# Side-chain changes in a minibinder against an HTH RpiR-type domain-containing protein

The target, an HTH RpiR-type domain-containing protein from Atopobiaceae: MRFYDAVRENSLKLNRMEADILRYVVASKDRVRQLSAKELAGHFYVAPNAITRLAHKLGFSGFNEMKSSYLVSLEERNFTIERTSLDESIVRTRELLNDRLVEEVVDAIESADQVVFFASGLSVLPCEDLCSKLKILGKHAEVLRERHVMTHTAKLLGSNDLLFAVSVSGETGVSIDSTLIAKARGVRVVTLTGLSKNRLASLADHALYAVDRQITYDDMDLNSRLAFYYVMEVIFERLFARVTSRGEGPDSDEVRTDPMAEGPLS

The starting design, an 83-residue minibinder: REELLEALRELLKEVDDDEMYEIFIIIFRILDDIEFDIDDDDFDGFDDDDDDDFEEFKEFLRELRKEVLEIFREEIKERDAER

Predicted complex (target, then binder):
Amino acid sequence: MRFYDAVRENSLKLNRMEADILRYVVASKDRVRQLSAKELAGHFYVAPNAITRLAHKLGFSGFNEMKSSYLVSLEERNFTIERTSLDESIVRTRELLNDRLVEEVVDAIESADQVVFFASGLSVLPCEDLCSKLKILGKHAEVLRERHVMTHTAKLLGSNDLLFAVSVSGETGVSIDSTLIAKARGVRVVTLTGLSKNRLASLADHALYAVDRQITYDDMDLNSRLAFYYVMEVIFERLFARVTSRGEGPDSDEVRTDPMAEGPLS
Amino acid sequence: REELLEALRELLKEVDDDEMYEIFIIIFRILDDIEFDIDDDDFDGFDDDDDDDFEEFKEFLRELRKEVLEIFREEIKERDAER
Repeated sequence: MRFYDAVRENSLKLNRMEADILRYVVASKDRVRQLSAKELAGHFYVAPNAITRLAHKLGFSGFNEMKSSYLVSLEERNFTIERTSLDESIVRTRELLNDRLVEEVVDAIESADQVVFFASGLSVLPCEDLCSKLKILGKHAEVLRERHVMTHTAKLLGSNDLLFAVSVSGETGVSIDSTLIAKARGVRVVTLTGLSKNRLASLADHALYAVDRQITYDDMDLNSRLAFYYVMEVIFERLFARVTSRGEGPDSDEVRTDPMAEGPLS
Repeated sequence: REELLEALRELLKEVDDDEMYEIFIIIFRILDDIEFDIDDDDFDGFDDDDDDDFEEFKEFLRELRKEVLEIFREEIKERDAER
């Protein structure tokens, strides 16, 4: 099993201590070659079987397999081109996505009567990008950024609608509360958050993750949204490929013009 | 547990839509805080019997969340049907 596939599939099973241990291993990079389960357990003041349980929760047979899988992932990322920290964010984010997850999200977008995005701050921008493209293709879509509008709208959504909530921390209170309301009404939920165990992602039918850089100035969130844009673009490109494949069939000989309200996603 | 769920059903019969959603949010925040705090406060694993007890309690919380959610979904369906 590839290391980041295991992390993506199983990270929500980890408690805080286990997540901290995992973060330490990932931050160690090549130094992990010299790291034993006993040394790691000692560093965190835990019994060695806690390290074994972490590895088992991730789907490995033990720490040695987990470590070997991580080391292989380091070699695969760095063998051709020197990468900046922003490049690394994209590579790591791509490793968290897989075709099945992307297909499920695209299926949900296509089948939904409308797509409603919840976001605040800088997270609004990636949402507006995808939202505008969906509108151009005829999908009813909107981005909501204000507390009372999110809450009110959530009370009106139903099982034929899709909620797409975006939050770096996954702990944005109004987004959590409004998503809970939507979930009680049977709304399908997609989330996009930073890679963490967080409350917003725990509500999702489809949880997407991005790896970002933490940047804070004067308690203001300046985290890069580049990886969030990347995820949105992956979703759009897959959706667009489906739409153009359908549109090239019977209509390629003779294109019938419909009102603007009947785009390929209507 | 059964007494709590029955009290919830009775309470929901007496509140308007906005109150219903506020009650739902409050209950789920409490349940989420308990579940997330348990993960944060896990012991360092001196004994595997203790780990099994934690996993049983986490599963109990998951089942309780499902039951609460279903109560609210049933109530929402009833109210939507009355419109």

The site was a mostly helical surface where the target's Leu180, Ile181 and Ala184 formed a nonpolar patch among charged residues, most of them basic. The binder covered it with Tyr21, Phe24, Ile25 and Phe28 from helix 2 and Leu69 and Ile76 from helix 3. Salt bridges joined the binder's Asp18, Arg29, Asp33, Asp39 and Asp80 to the target's Lys155, Asp177, Arg199, Lys197 and Arg185, respectively. Nothing here was measured; every structure and outcome was computed.

1. The first round changed the binder's glutamate 78 to alanine, at a position in helix 3 that had no steady contact with the target. With this change introduced, predicted binding held about steady. The alanine made no lasting contact either, so the lost carboxylate had probably contributed little. The starting design remained the running best.

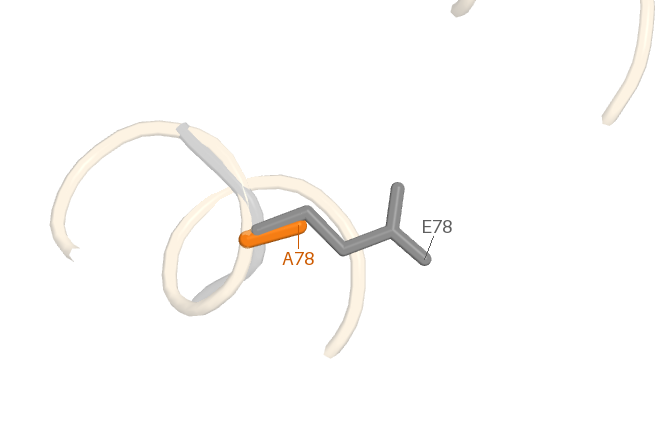
Glutamate 78 to alanine, with the old side chain gray and the new one orange; target residues, blue in these close-ups, were too distant to draw. Dashes in these pictures mark polar contacts in a single prediction; the text follows the consensus of the predictions, so the two can differ.

2. Glutamate 55, also in helix 3 and without a regular partner on the target, was changed to aspartate. Modelled engagement of the target persisted essentially unchanged. The shorter side chain kept the charge and likewise found no partner, which would explain the indifference. The change was not kept.

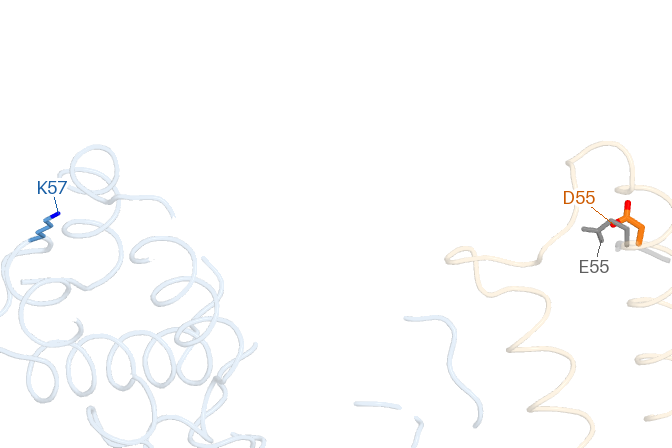
Glutamate 55 to aspartate, with the target's Lys57.

3. This round combined aspartate 44 to asparagine, in a binder loop, with glutamate 55 to aspartate. Neither original residue touched the target consistently. The upshot was a variant predicted to bind about as well as the running best. Neither replacement took hold of the target, so the charge at position 44 seemed dispensable in this design. Both changes were set aside.

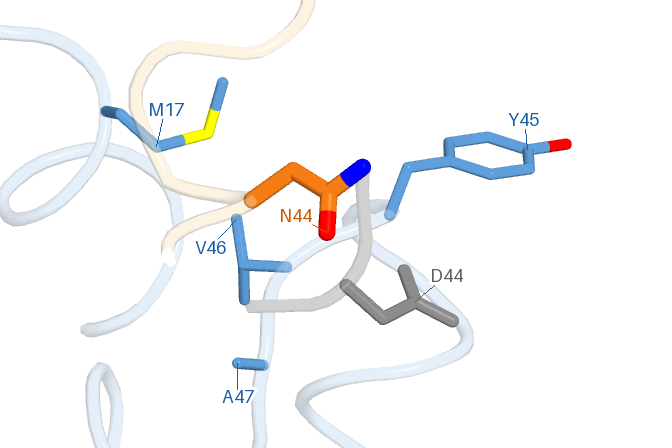
Aspartate 44 to asparagine, with the target's Met17, Tyr45, Val46 and Ala47.

4. Tyrosine 21 to histidine, in helix 2, came together with aspartate 39 to lysine, in a loop. The tyrosine had rested against the target's Lys155, Ile181 and Arg185 and hydrogen-bonded to that arginine, while the aspartate had lain against Lys197 in a salt bridge. The binder carrying both changes fell far short of the running best in predicted binding. His21 still reached Lys155 and Ile181 but lost Arg185, and Lys39 only grazed Lys197. The smaller ring probably could not match the reach of the tyrosine, and the charge reversal replaced an attraction with a likely repulsion. Either or both could have caused the drop, and both were discarded.

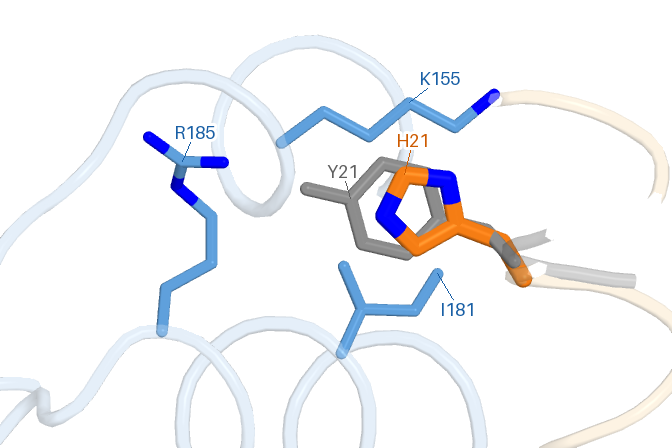
Tyrosine 21 to histidine, with the target's Lys155, Ile181 and Arg185.

5. Phenylalanine 24 in helix 2, whose ring lay against the target's Leu180 and Ala184, was changed to leucine. The prediction marked this as strongly affinity-enhancing. Leu24 kept only Leu180, and farther along the helix the binder's Asp32 came to rest against the target's Arg199. Those contacts hardly explained so large a gain. Possibly the smaller side chain, still hydrophobic, let the helix settle more comfortably on the patch than the rigid ring had. This variant became the running best, and Leu24 was carried forward.

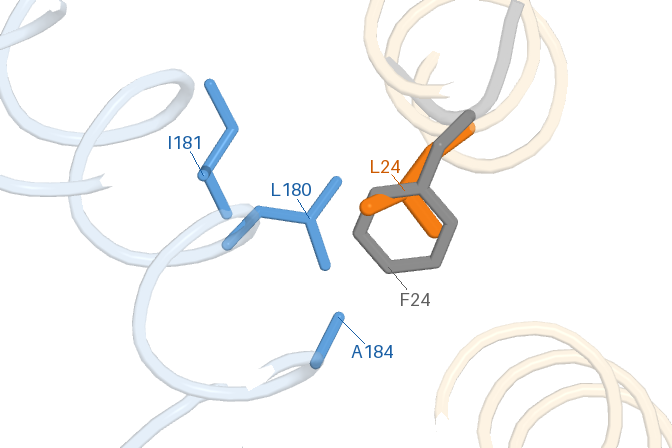
Phenylalanine 24 to leucine, with the target's Leu180, Ile181 and Ala184.

6. One turn along helix 2, phenylalanine 28, which also leaned on the target's Leu180, was changed to arginine. When this went in, the expected binding stayed about level. Arg28 retained Leu180, reached Leu203 and hydrogen-bonded to Ser202. Elsewhere, the binder's Glu35 formed a salt bridge with the target's Lys197, while the binder's Arg62 brought a like charge near that lysine. The arginine's aliphatic stem apparently stood in for the ring, and the added polar contacts may have been offset by repulsion or the cost of shedding water. Phe28 stayed.

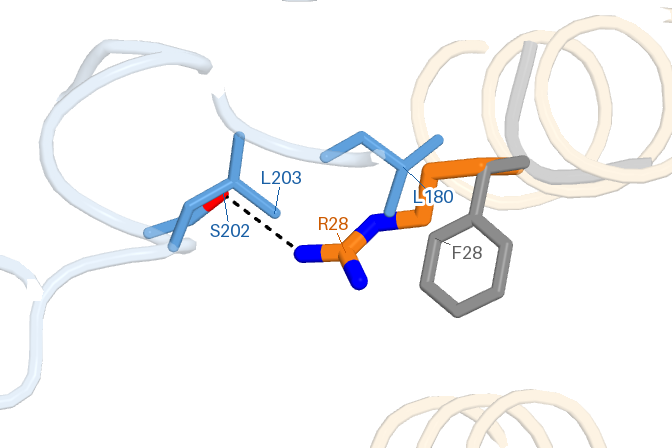
Phenylalanine 28 to arginine, with the target's Leu180, Ser202 and Leu203.

7. Aspartate 80, which paired with the target's Arg185 from near the end of helix 3, was changed to glutamate. Computed engagement of the target remained much as it was. Glu80 made the same salt bridge, and the binder's Asp32 gained one with the target's Arg199, to no evident benefit. The pairing with Arg185 seemed flexible enough to absorb an extra methylene. The running best kept Asp80.

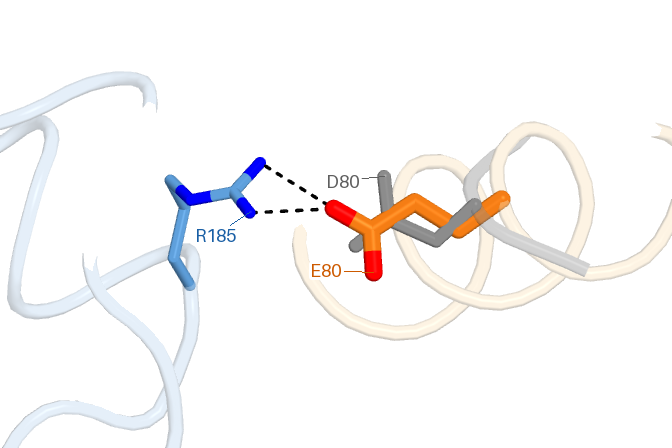
Aspartate 80 to glutamate, with the target's Arg185.

8. Aspartate 32 to phenylalanine, in helix 2, was paired with arginine 65 to glutamine, in helix 3. The aspartate had rested on the target's Arg199, and the arginine had just brushed Ser202 and Leu203. The result was a variant predicted to bind the target better. The binder shifted on the site, with Phe32 lying against Ile176, Arg199 and Leu203, and Gln65 making no steady contact. The ring plausibly extended the hydrophobic interface over two aliphatic residues while keeping the arginine alongside, although this round alone could not separate the changes. Both joined Leu24 in the new running best.

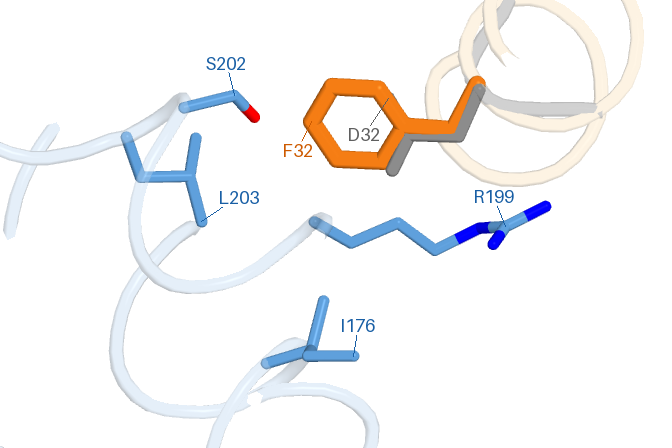
Aspartate 32 to phenylalanine, with the old binder laid onto the new pose beside the target's Ile176, Arg199, Ser202 and Leu203.

9. Phenylalanine 32, now in contact with the target's Ile176, Arg199 and Leu203, was changed back to aspartate, leaving Gln65 in place. This binder underperformed the running best in modelled binding. The pose moved again, and Asp32 touched only Arg199. Because position 32 alone differed, the comparison showed that the phenylalanine itself mattered, most likely by covering nonpolar surface that a short, charged side chain could not. Phe32 was retained.

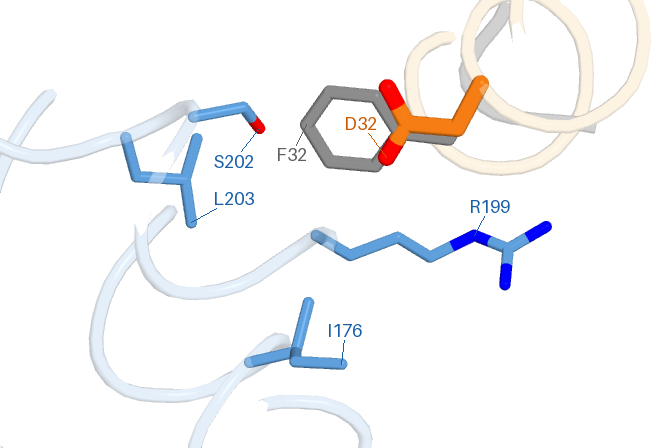
Phenylalanine 32 to aspartate, with the target's Ile176, Arg199, Ser202 and Leu203.

10. Phenylalanine 36 to alanine, in helix 2, came with aspartate 41 to alanine, in the loop. The ring had lain across the target's Lys197, Asn198 and Arg199, whereas the aspartate had no regular partner. The pair was predicted to be roughly affinity-neutral. Ala36 only skimmed Arg199, the binder repositioned, and its Glu35 formed a salt bridge with the target's Lys197, with the binder's Arg62 also close to that positive charge. The ring's contacts with this polar stretch may have been worth little, or the rearrangement may have compensated for them. Neither change was adopted.

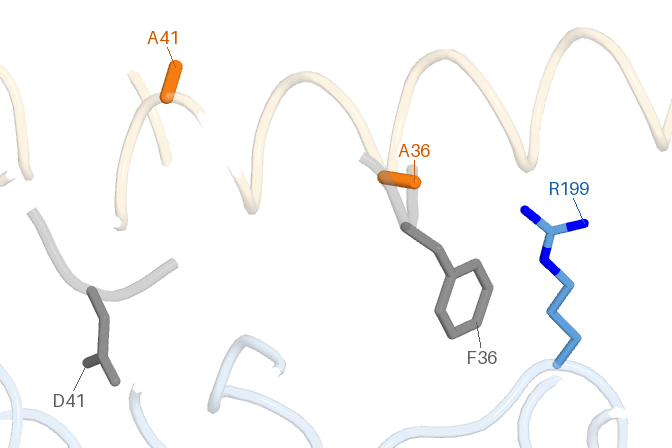
Phenylalanine 36 to alanine and aspartate 41 to alanine, with the old binder laid onto the new pose beside the target's Arg199.

11. Glutamate 56 in helix 3, which had no lasting hold on the target, was changed to alanine. On making this substitution, we saw little movement in predicted binding. The pose shifted, for no reason apparent from the contacts, but Ala56 also stayed out of the interface, which probably accounted for the flat result. The running best stood.

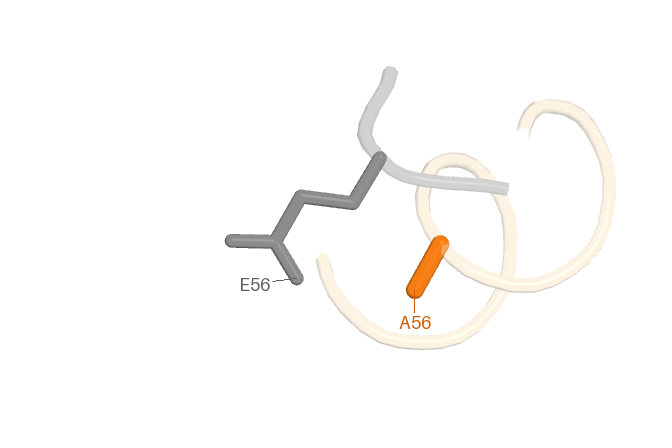
Glutamate 56 to alanine, with no target residue near enough to draw.

12. Phenylalanine 32 to aspartate was combined with glutamate 35 to aspartate, both in helix 2. The ring had covered the target's Ile176, Arg199 and Leu203, while the glutamate had no steady contact. Predicted engagement of the target waned. Asp32 again kept only Arg199, and Asp35 formed a salt bridge with Lys197. Read alongside round 9, this suggested that the added ion pair could not make up for the lost hydrophobic packing. Both changes were dropped.

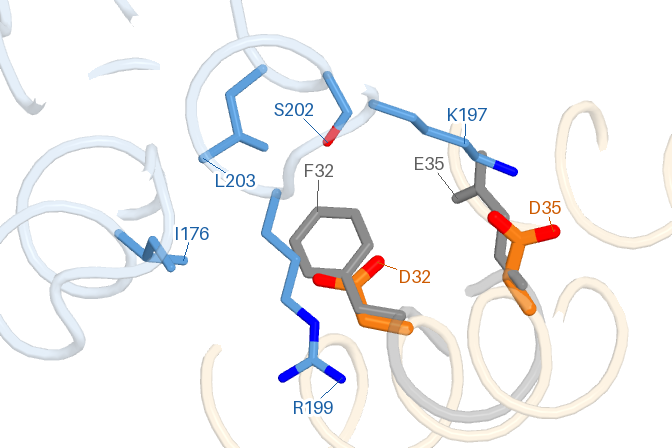
Phenylalanine 32 to aspartate and glutamate 35 to aspartate, with the target's Ile176, Lys197, Arg199, Ser202 and Leu203.

13. Arginine 73 in helix 3, which hydrogen-bonded to the backbone of the target's Lys183, was changed to phenylalanine. What it came down to was about the same computed binding. Phe73 gave up the hydrogen bond and settled against the target's Arg185 and Gly186, while the binder's Ile25 lost touch with the target's Ile181. This looked like an even trade of new packing for old interactions. Arg73 remained.

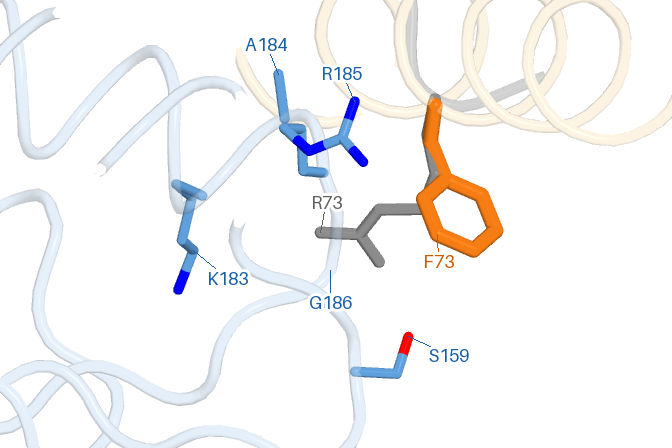
Arginine 73 to phenylalanine, with the target's Ser159, Lys183, Ala184, Arg185 and Gly186.

14. Glutamate 35 to aspartate was then tried with arginine 73 to phenylalanine. In the running best, the glutamate had no regular partner and the arginine held the backbone of the target's Lys183. The binder carrying this pair roughly matched the running best in expected binding. Asp35 bridged to Lys197, Phe73 lay against Ala184, Arg185 and Gly186, and the binder's Ile25 again parted from Ile181. Since Phe73 alone had also been neutral, the salt bridge seemed to add little, as is common for ion pairs that compete with water. Neither change was carried forward.

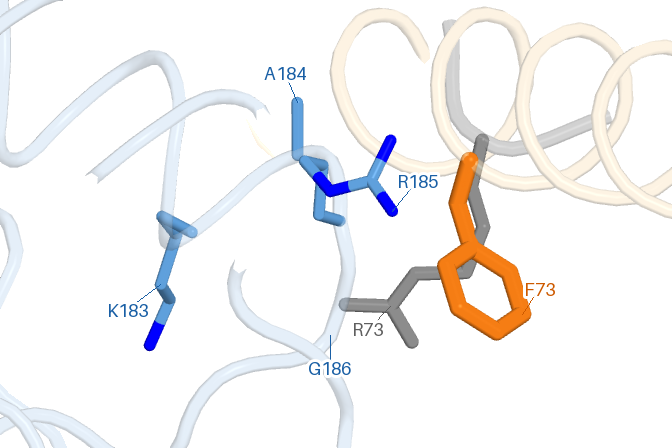
Arginine 73 to phenylalanine, with the target's Lys183, Ala184, Arg185 and Gly186.

15. Two helix 2 rings were replaced together, phenylalanine 32 to methionine and phenylalanine 36 to leucine. The first had touched the target's Ile176, Arg199 and Leu203, and the second Lys197, Asn198 and Arg199. The prediction classed the pair as affinity-reducing. In a shifted pose, Met32 lost Ile176 and Leu36 lost Asn198, each keeping its other partners. The binder's Arg73 came against the target's Ala184 and near the like charge of Lys183. Given that alanine had been tolerated at position 36, poorer coverage at position 32 was the likelier cause, though neither change was tested alone. Both phenylalanines stayed.

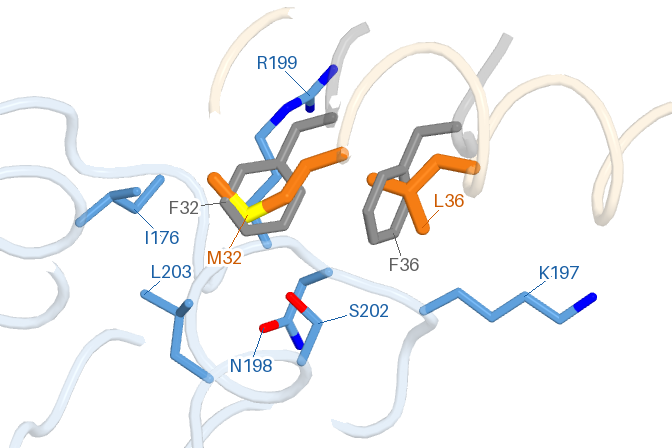
Phenylalanine 32 to methionine and phenylalanine 36 to leucine, with the target's Ile176, Lys197, Asn198, Arg199, Ser202 and Leu203.

16. Glutamate 59 in helix 3, which made no consistent contact with the target, was changed to aspartate. With the shorter acid introduced, modelled binding was about as before. Asp59 found no partner either, probably explaining the lack of effect, and the binder's Arg62 approached the target's Lys197 without an evident penalty. The change was not kept.

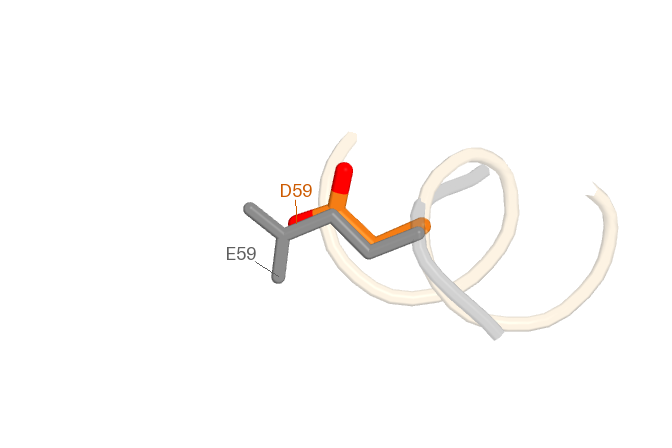
Glutamate 59 to aspartate, with no target residue close enough to draw.

The best design overall was the one from round 8: REELLEALRELLKEVDDDEMYEILIIIFRILFDIEFDIDDDDFDGFDDDDDDDFEEFKEFLRELQKEVLEIFREEIKERDAER

It carried phenylalanine 24 to leucine, aspartate 32 to phenylalanine and arginine 65 to glutamine, and was predicted to bind far better than the start, with a confidently modelled interface. In that model the binder's Asp44 also formed a salt bridge with the target's Arg53, and the binder's Lys58 sat near the like charge of the target's Lys197.

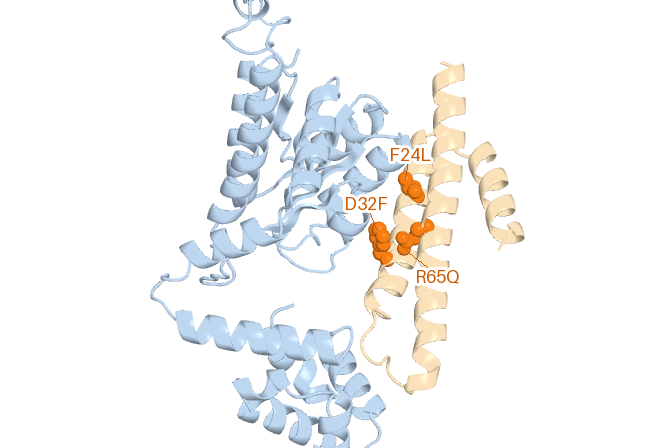
The whole final complex, with the target pale blue, the binder pale orange and the side chains that differ from the start as orange spheres.

Against this target, the predictions favored a helix presenting well-fitted hydrophobic side chains to Ile176, Leu180, Ile181 and Leu203. The clearest preferences on the binder were leucine over phenylalanine at position 24, against Leu180, and phenylalanine over aspartate at position 32, across Ile176, Arg199 and Leu203. The binder's Ile25, Leu69 and Ile76 added packing but were never varied, nor were its salt-bridging Asp18, Arg29 and Asp33.

Around that core, the predictions favored keeping Tyr21 by the target's Arg185 and Asp39 by its Lys197, though these were only tested together. Either acid served at binder position 80, positions 28, 36 and 73 each tolerated a very different side chain, and extra salt bridges or changes away from the interface brought no clear predicted gain. The things to avoid were giving up the ring at position 32, restoring it at position 24, and combining a shorter side chain at position 21 with a positive charge at position 39.